Biochemist: The target, from Arabidopsis cytochrome b561, DM13 and DOMON domain-containing protein At5g54830, is: SSLIGHESEFKMLQHQLRGVFTVVDDCSFRVSRFDMLSGSEVHWWGAMSSDFDNMTNDGFVISDQKLNQTFKNSSFIVRLLGNVTWDKLGVVSVWDLPTASDFGHVLLS

The starting antibody Fv is: VH: QVQLQQSGPRLVRPSQTLSLTCAISGDSVSRMTAIWNWIRQSPSRGLEWLGYTYYRSKWWNDYAVSVKSRITVNPDTSRNQFTLQLNSVTPEDTALYYCARGTKHWAFDYWGQGTLVTVSS VL: QSALTQPASVSGSPGQSITISCTGTSSDVGNYNYVSWYQQHPDKAPKVLLYYVSNQPSGVSSRFSGSKSGNTASLTISGLQAEDQADYHCSSYTSSFTLVFGGGTKLTVL

A model of the two together, with the target as the first chain:
Amino acid sequence: SSLIGHESEFKMLQHQLRGVFTVVDDCSFRVSRFDMLSGSEVHWWGAMSSDFDNMTNDGFVISDQKLNQTFKNSSFIVRLLGNVTWDKLGVVSVWDLPTASDFGHVLLS
Amino acid sequence: QVQLQQSGPRLVRPSQTLSLTCAISGDSVSRMTAIWNWIRQSPSRGLEWLGYTYYRSKWWNDYAVSVKSRITVNPDTSRNQFTLQLNSVTPEDTALYYCARGTKHWAFDYWGQGTLVTVSS
Amino acid sequence: QSALTQPASVSGSPGQSITISCTGTSSDVGNYNYVSWYQQHPDKAPKVLLYYVSNQPSGVSSRFSGSKSGNTASLTISGLQAEDQADYHCSSYTSSFTLVFGGGTKLTVL
Repeated sequence: SSLIGHESEFKMLQHQLRGVFTVVDDCSFRVSRFDMLSGSEVHWWGAMSSDFDNMTNDGFVISDQKLNQTFKNSSFIVRLLGNVTWDKLGVVSVWDLPTASDFGHVLLS
Repeated sequence: QVQLQQSGPRLVRPSQTLSLTCAISGDSVSRMTAIWNWIRQSPSRGLEWLGYTYYRSKWWNDYAVSVKSRITVNPDTSRNQFTLQLNSVTPEDTALYYCARGTKHWAFDYWGQGTLVTVSS
Repeated sequence: QSALTQPASVSGSPGQSITISCTGTSSDVGNYNYVSWYQQHPDKAPKVLLYYVSNQPSGVSSRFSGSKSGNTASLTISGLQAEDQADYHCSSYTSSFTLVFGGGTKLTVL
């Protein structure tokens, strides 16, 4: 994908979310210097745009790796689910599902 | 203003199913930021959260471990309400039952009036 | 047990401040800021006083304040008044995606 090597900082919206997002290959990205206060049921979330209705109604889980703890200056690799490809994503969000809350996101285009 | 109006029987026999309804006015059961809960209260156990339902692309539920094998919480969008079904009740299920709206901070900001349900023969 | 621990009763005189504790574990109060407090008068449904540890909903007196340290959350009522005589409950989100309540505290205003 032409997105390999894309790097940007998460837009901080809630729960003191910070970090650097880097596309590593066709099926994974890296997160570095990641900070987040715990949420309730937090997922790696994908959508075409950061619009609230699009995120809530048409967004989807992009990794089975859940974010159910506090993170402080953490770095790790996140693997995309098998049917998820970069061309289907305009945004990657740290999303609390039951509260419909965007803790922060990166835009991919 | 949001109001939650409860209905259902006051007396249920052991081994039967307890069914309660919570009708919502001033809000929608499918509102994307709301979480709809059942909570009960008894002198011996105090307040006890039982379960919730909410809509985020589809309907989601979670239930307290103590009742998980017997409970169902269902939305009804056409009537703007949600229900509690508790199967195989015993006298230990005797309690004052509340429905409540949960917020994005997991607080219960609106409560129904309560329904006292007695389980006895 | 998954219940949060509160004192069974507390008392105070008008004008005093009192504090009610709510102790959980690292899997609820210790890990989450989704801690709420409710006031319940006899024969009434509970009413939320505080959420997210210390936030007040509109219409709730500033005499009610909240804090958290480690696994313990605290509700403080300052300038105690006769109408504050009620039961007080805490709640928290848990790592099992469930909610738990404390056992409740009866406040008597002397």

Where do they meet?

Structural biologist: Mainly at target loops. The heavy chain (HC) covers Leu97 to Ala100, and the light chain (LC) Ser38 to Glu41. Numbering is sequential along each chain, and residues without HC or LC are the target's. All structures and outcomes here are computed predictions, untested by experiment.

Biochemist: Round one puts isoleucine in place of HC Tyr54 and threonine in place of HC Lys104. Stronger binder or weaker?

Structural biologist: Far weaker, by prediction. The original residues rest against Pro98 and Thr99 respectively, and the variant cannot be placed reliably. Either replacement could be responsible.

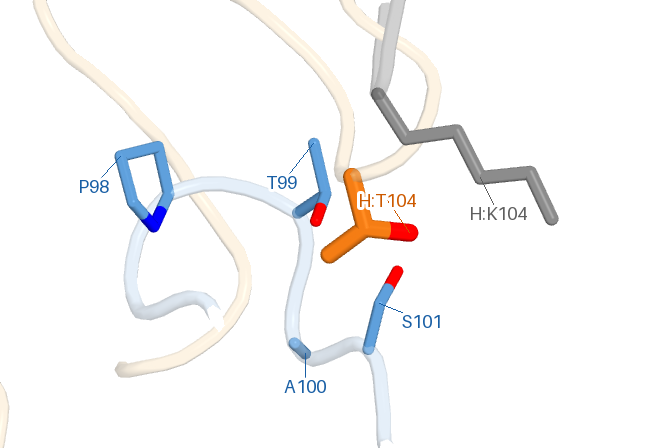
Threonine (orange) in place of HC Lys104 (gray), with target Pro98 to Ser101 (blue). In every panel, a dashed line is a polar contact in that particular model; the text counts only contacts that most of the models share.

Biochemist: With only phenylalanine in place of HC Tyr54, is binding tighter?

Structural biologist: No, predicted binding is far weaker, with no dependable pose. The hydroxyl seems important, though tyrosine's packing against Pro98 doesn't explain why.

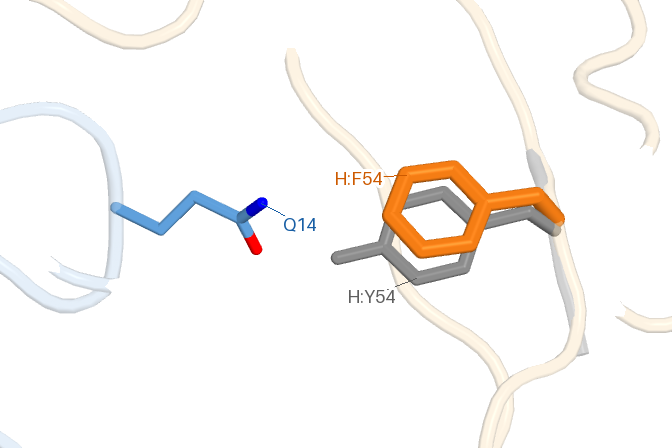
Phenylalanine in place of HC Tyr54, old binder overlaid on the new pose, with target Gln14.

Biochemist: Do valine in place of HC Ile35 and arginine in place of HC Lys104 sacrifice strength?

Structural biologist: No, predicted strength improves, making this the baseline. Valine keeps the Pro98 contact. Lysine touched only Thr99, whereas arginine also reaches Phe52 and hydrogen-bonds to the Thr99 and Ala100 backbone. Its guanidinium plausibly suits those carbonyls, but neither replacement is isolated. The pose also shifts, with LC Tyr32 gaining a bond to Ser38 and HC Trp106 losing one to Ser40.

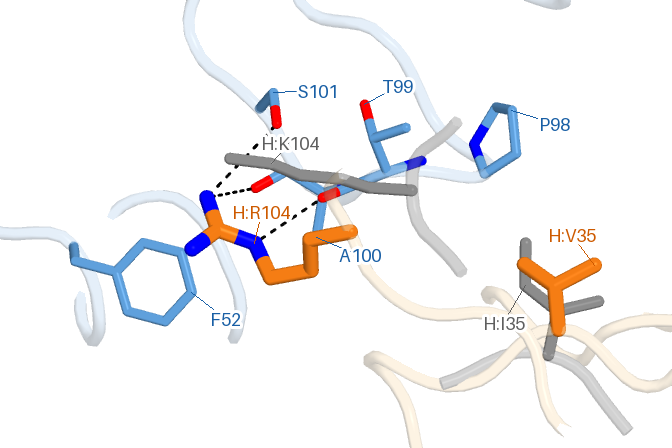
Valine and arginine in place of HC Ile35 and HC Lys104, with target Phe52 and Pro98 to Ser101.

Biochemist: Is a variant with lysine in place of HC Arg104 and glutamate in place of LC Tyr93 stronger or weaker than that baseline?

Structural biologist: Much weaker in the model, with no trustworthy placement. It gives up arginine's backbone-binding group and the tyrosine that hydrogen-bonds to Ser40.

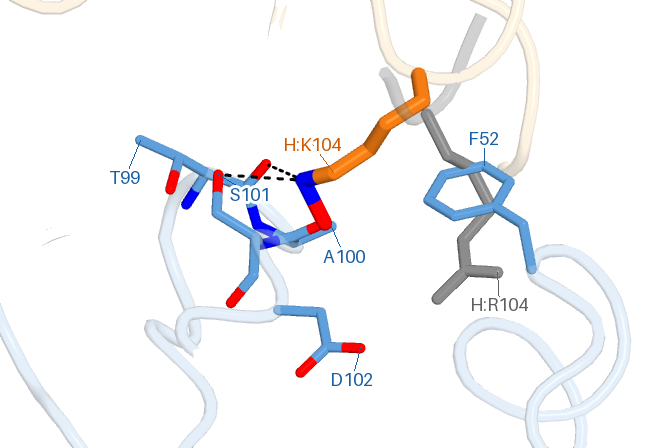
Lysine in place of HC Arg104, old binder overlaid, with target Phe52 and Thr99 to Asp102.

Biochemist: Does lysine in place of HC Arg104, with phenylalanine in place of LC Tyr93, tighten binding?

Structural biologist: No, computed binding falls far below the baseline, and the pose is uncertain. Phenylalanine keeps the ring but lacks the hydroxyl for Ser40, though losing arginine could also account for this.

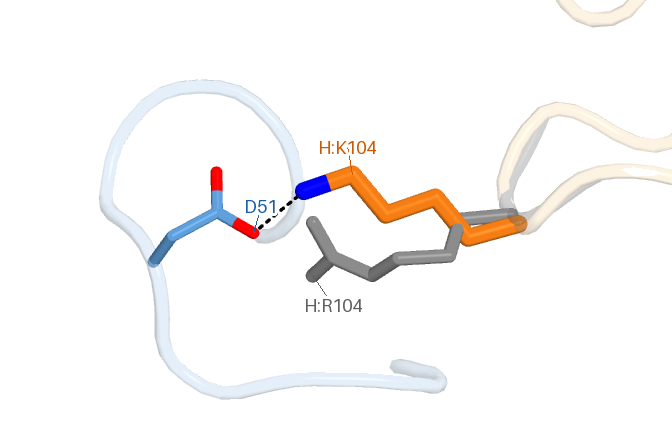
Lysine in place of HC Arg104, old binder overlaid, with target Asp51.

Biochemist: Does lysine in place of HC Arg104, with tryptophan in place of LC Tyr32, cost strength?

Structural biologist: Yes, the predicted loss is large, and no clear pose emerges. The tyrosine lies against His15 and Leu37 and hydrogen-bonds to Ser38, a fit the bulkier tryptophan may not reproduce. These three rounds all remove arginine, so the LC effects remain unresolved.

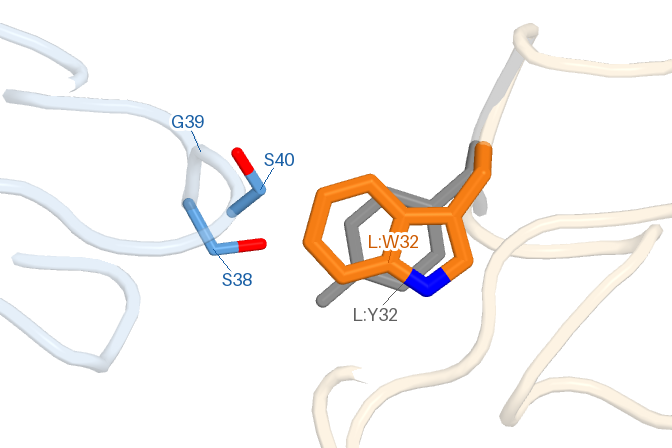
Tryptophan in place of LC Tyr32, old binder overlaid, with target Ser38 to Ser40.

Biochemist: Which describes asparagine in place of HC Met32, stronger or weaker?

Structural biologist: Stronger, as modelled, and it joins the baseline. Methionine leaned on Thr56, while asparagine hydrogen-bonds to Asn57. A small amide probably suits this polar helical patch better.

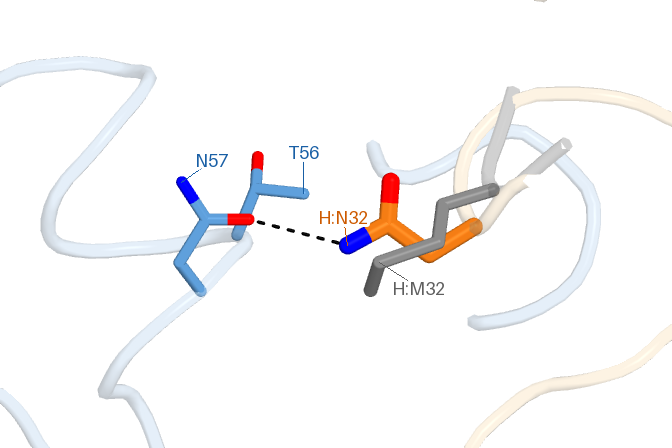
Asparagine in place of HC Met32, with target Thr56 and Asn57.

Biochemist: Does the Fv bind more tightly with alanine in place of LC Tyr34?

Structural biologist: No, expected binding is far weaker, with no reliable arrangement. Tyrosine hydrogen-bonds to Gln14 and His15 and presses against the latter. A methyl group presumably cannot do either job.

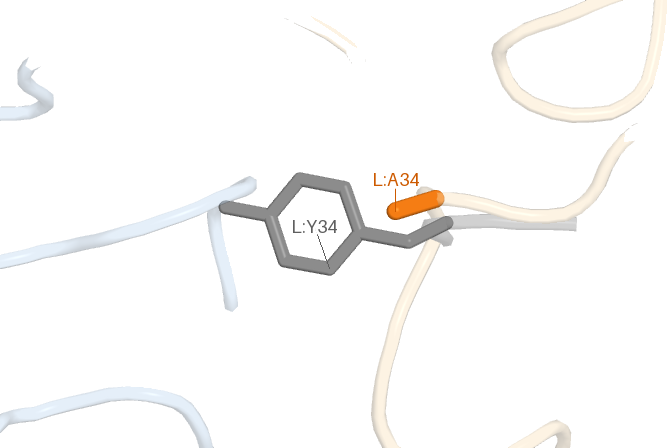
Alanine in place of LC Tyr34, old binder overlaid, with no target residue near enough to draw.

Biochemist: Does serine in place of LC Phe97 sacrifice strength?

Structural biologist: No, predicted strength improves greatly, and serine is carried forward. Phenylalanine lay across Ser38, Gly39 and Ser40. Serine still touches Ser40 and hydrogen-bonds to the Gly39 backbone. Removing bulk may let the surfaces settle together, since HC Thr33 now meets Phe52 and LC Tyr93 meets Gly39.

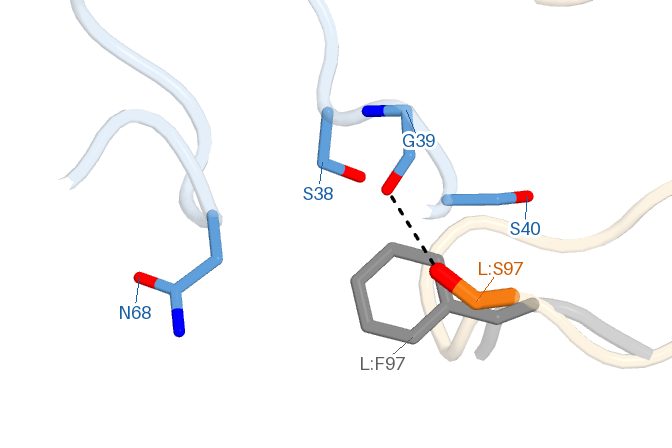
Serine in place of LC Phe97, with target Ser38 to Ser40 and Asn68.

Biochemist: Is the binder stronger or weaker with leucine in place of HC Tyr54?

Structural biologist: Far weaker, by prediction, and its placement is doubtful. Tyrosine sits against Leu97 and Pro98. Phenylalanine also fares badly, so hydrophobicity alone seems insufficient.

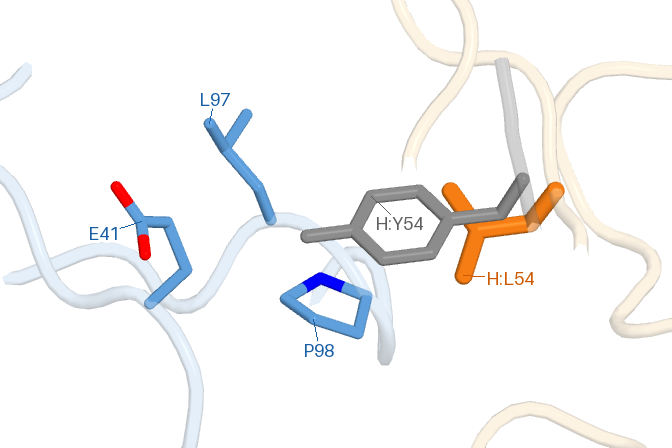
Leucine in place of HC Tyr54, with target Glu41, Leu97 and Pro98.

Biochemist: Does histidine in place of HC Trp60 give tighter binding?

Structural biologist: No, modelled binding is much weaker. Tryptophan spans Glu41 and Leu97, whereas histidine hydrogen-bonds to Glu41 but loses Leu97. Packing on Pro98, Leu37 and Gly39 also thins, and new hydrogen bonds elsewhere apparently don't compensate.

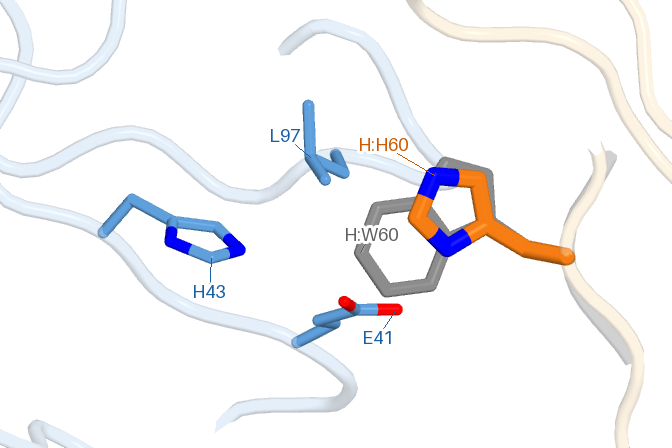
Histidine in place of HC Trp60, with target Glu41, His43 and Leu97.

Biochemist: Is strength sacrificed with isoleucine in place of LC Ser95?

Structural biologist: Yes, slightly, in the prediction. Serine's backbone hydrogen-bonds to Ser38, which isoleucine only grazes. The branched side chain may nudge its loop, as LC Tyr93 loses a bond to Ser40 and LC Ser97 its bond to Gly39.

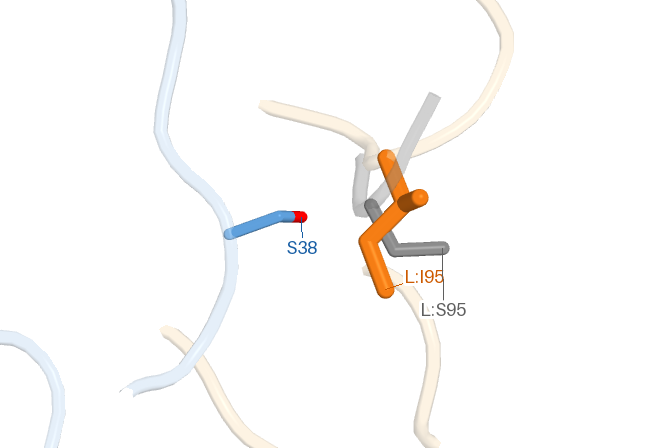
Isoleucine in place of LC Ser95, with target Ser38.

Biochemist: And tyrosine in place of HC Trp60, stronger or weaker?

Structural biologist: Slightly stronger, as computed, so it becomes the baseline. Both rings rest on Glu41 and Leu97, so the contacts don't explain the small gain.

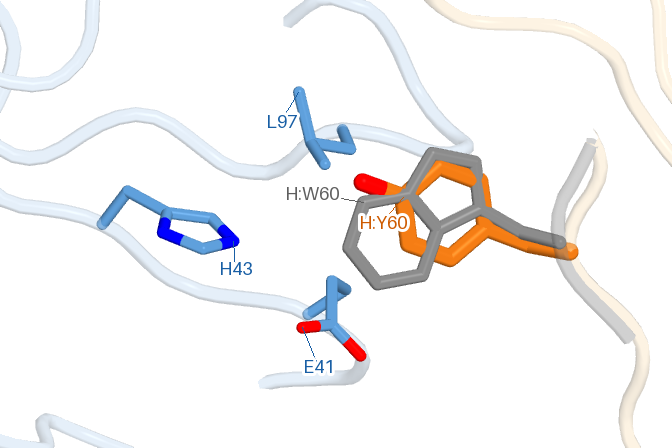
Tyrosine in place of HC Trp60, with target Glu41, His43 and Leu97.

Biochemist: Is binding tighter with lysine in place of HC Tyr60?

Structural biologist: No, it is predicted to be weaker. Lysine touches both residues and adds a salt bridge to Glu41, but HC Arg56 loses its packing on Pro98, and HC Arg104 on Thr99. A broad ring seems worth more here than a complementary charge.

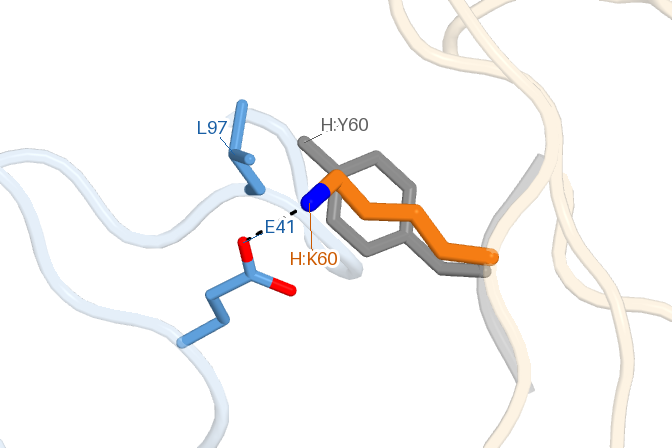
Lysine in place of HC Tyr60, with target Glu41 and Leu97.

Biochemist: Which design is best overall?

Structural biologist: Round thirteen's, predicted to bind far better than the start. It carries HC Asn32, HC Val35, HC Tyr60, HC Arg104 and LC Ser97: VH: QVQLQQSGPRLVRPSQTLSLTCAISGDSVSRNTAVWNWIRQSPSRGLEWLGYTYYRSKWYNDYAVSVKSRITVNPDTSRNQFTLQLNSVTPEDTALYYCARGTRHWAFDYWGQGTLVTVSS VL: QSALTQPASVSGSPGQSITISCTGTSSDVGNYNYVSWYQQHPDKAPKVLLYYVSNQPSGVSSRFSGSKSGNTASLTISGLQAEDQADYHCSSYTSSSTLVFGGGTKLTVL

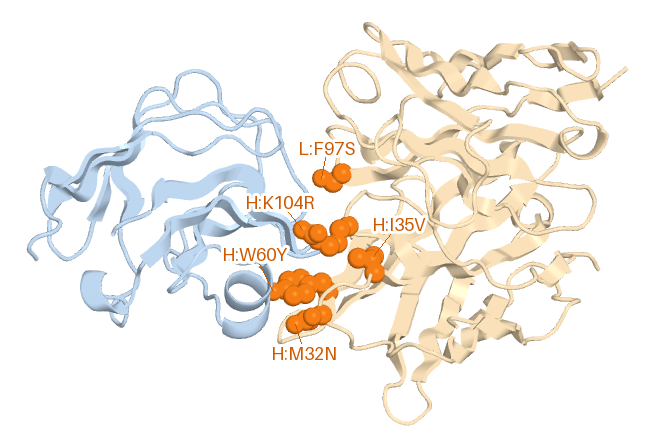
The final complex, target pale blue and binder pale orange, with replaced side chains as orange spheres.

Biochemist: So what does this target want?

Structural biologist: The predictions favor aromatic packing around Leu97 to Thr99, from HC Tyr54, HC Tyr60 and HC Trp106, with HC Arg56 and HC Arg104 hydrogen-bonding to that loop's backbone. Along Ser38 to Ser40 they favor small polar residues, LC Ser95 and LC Ser97, beside the hydroxyls of LC Tyr32 and LC Tyr93. LC Tyr34 supplies hydrogen bonds to Gln14 and His15, and HC Asn32 to Asn57.

They disfavor purely hydrophobic substitutes for HC Tyr54, truncating LC Tyr34, bulky nonpolar residues at LC 95 or LC 97, and histidine or lysine at HC 60. Keeping HC Arg104 looks prudent, although its contribution is never isolated.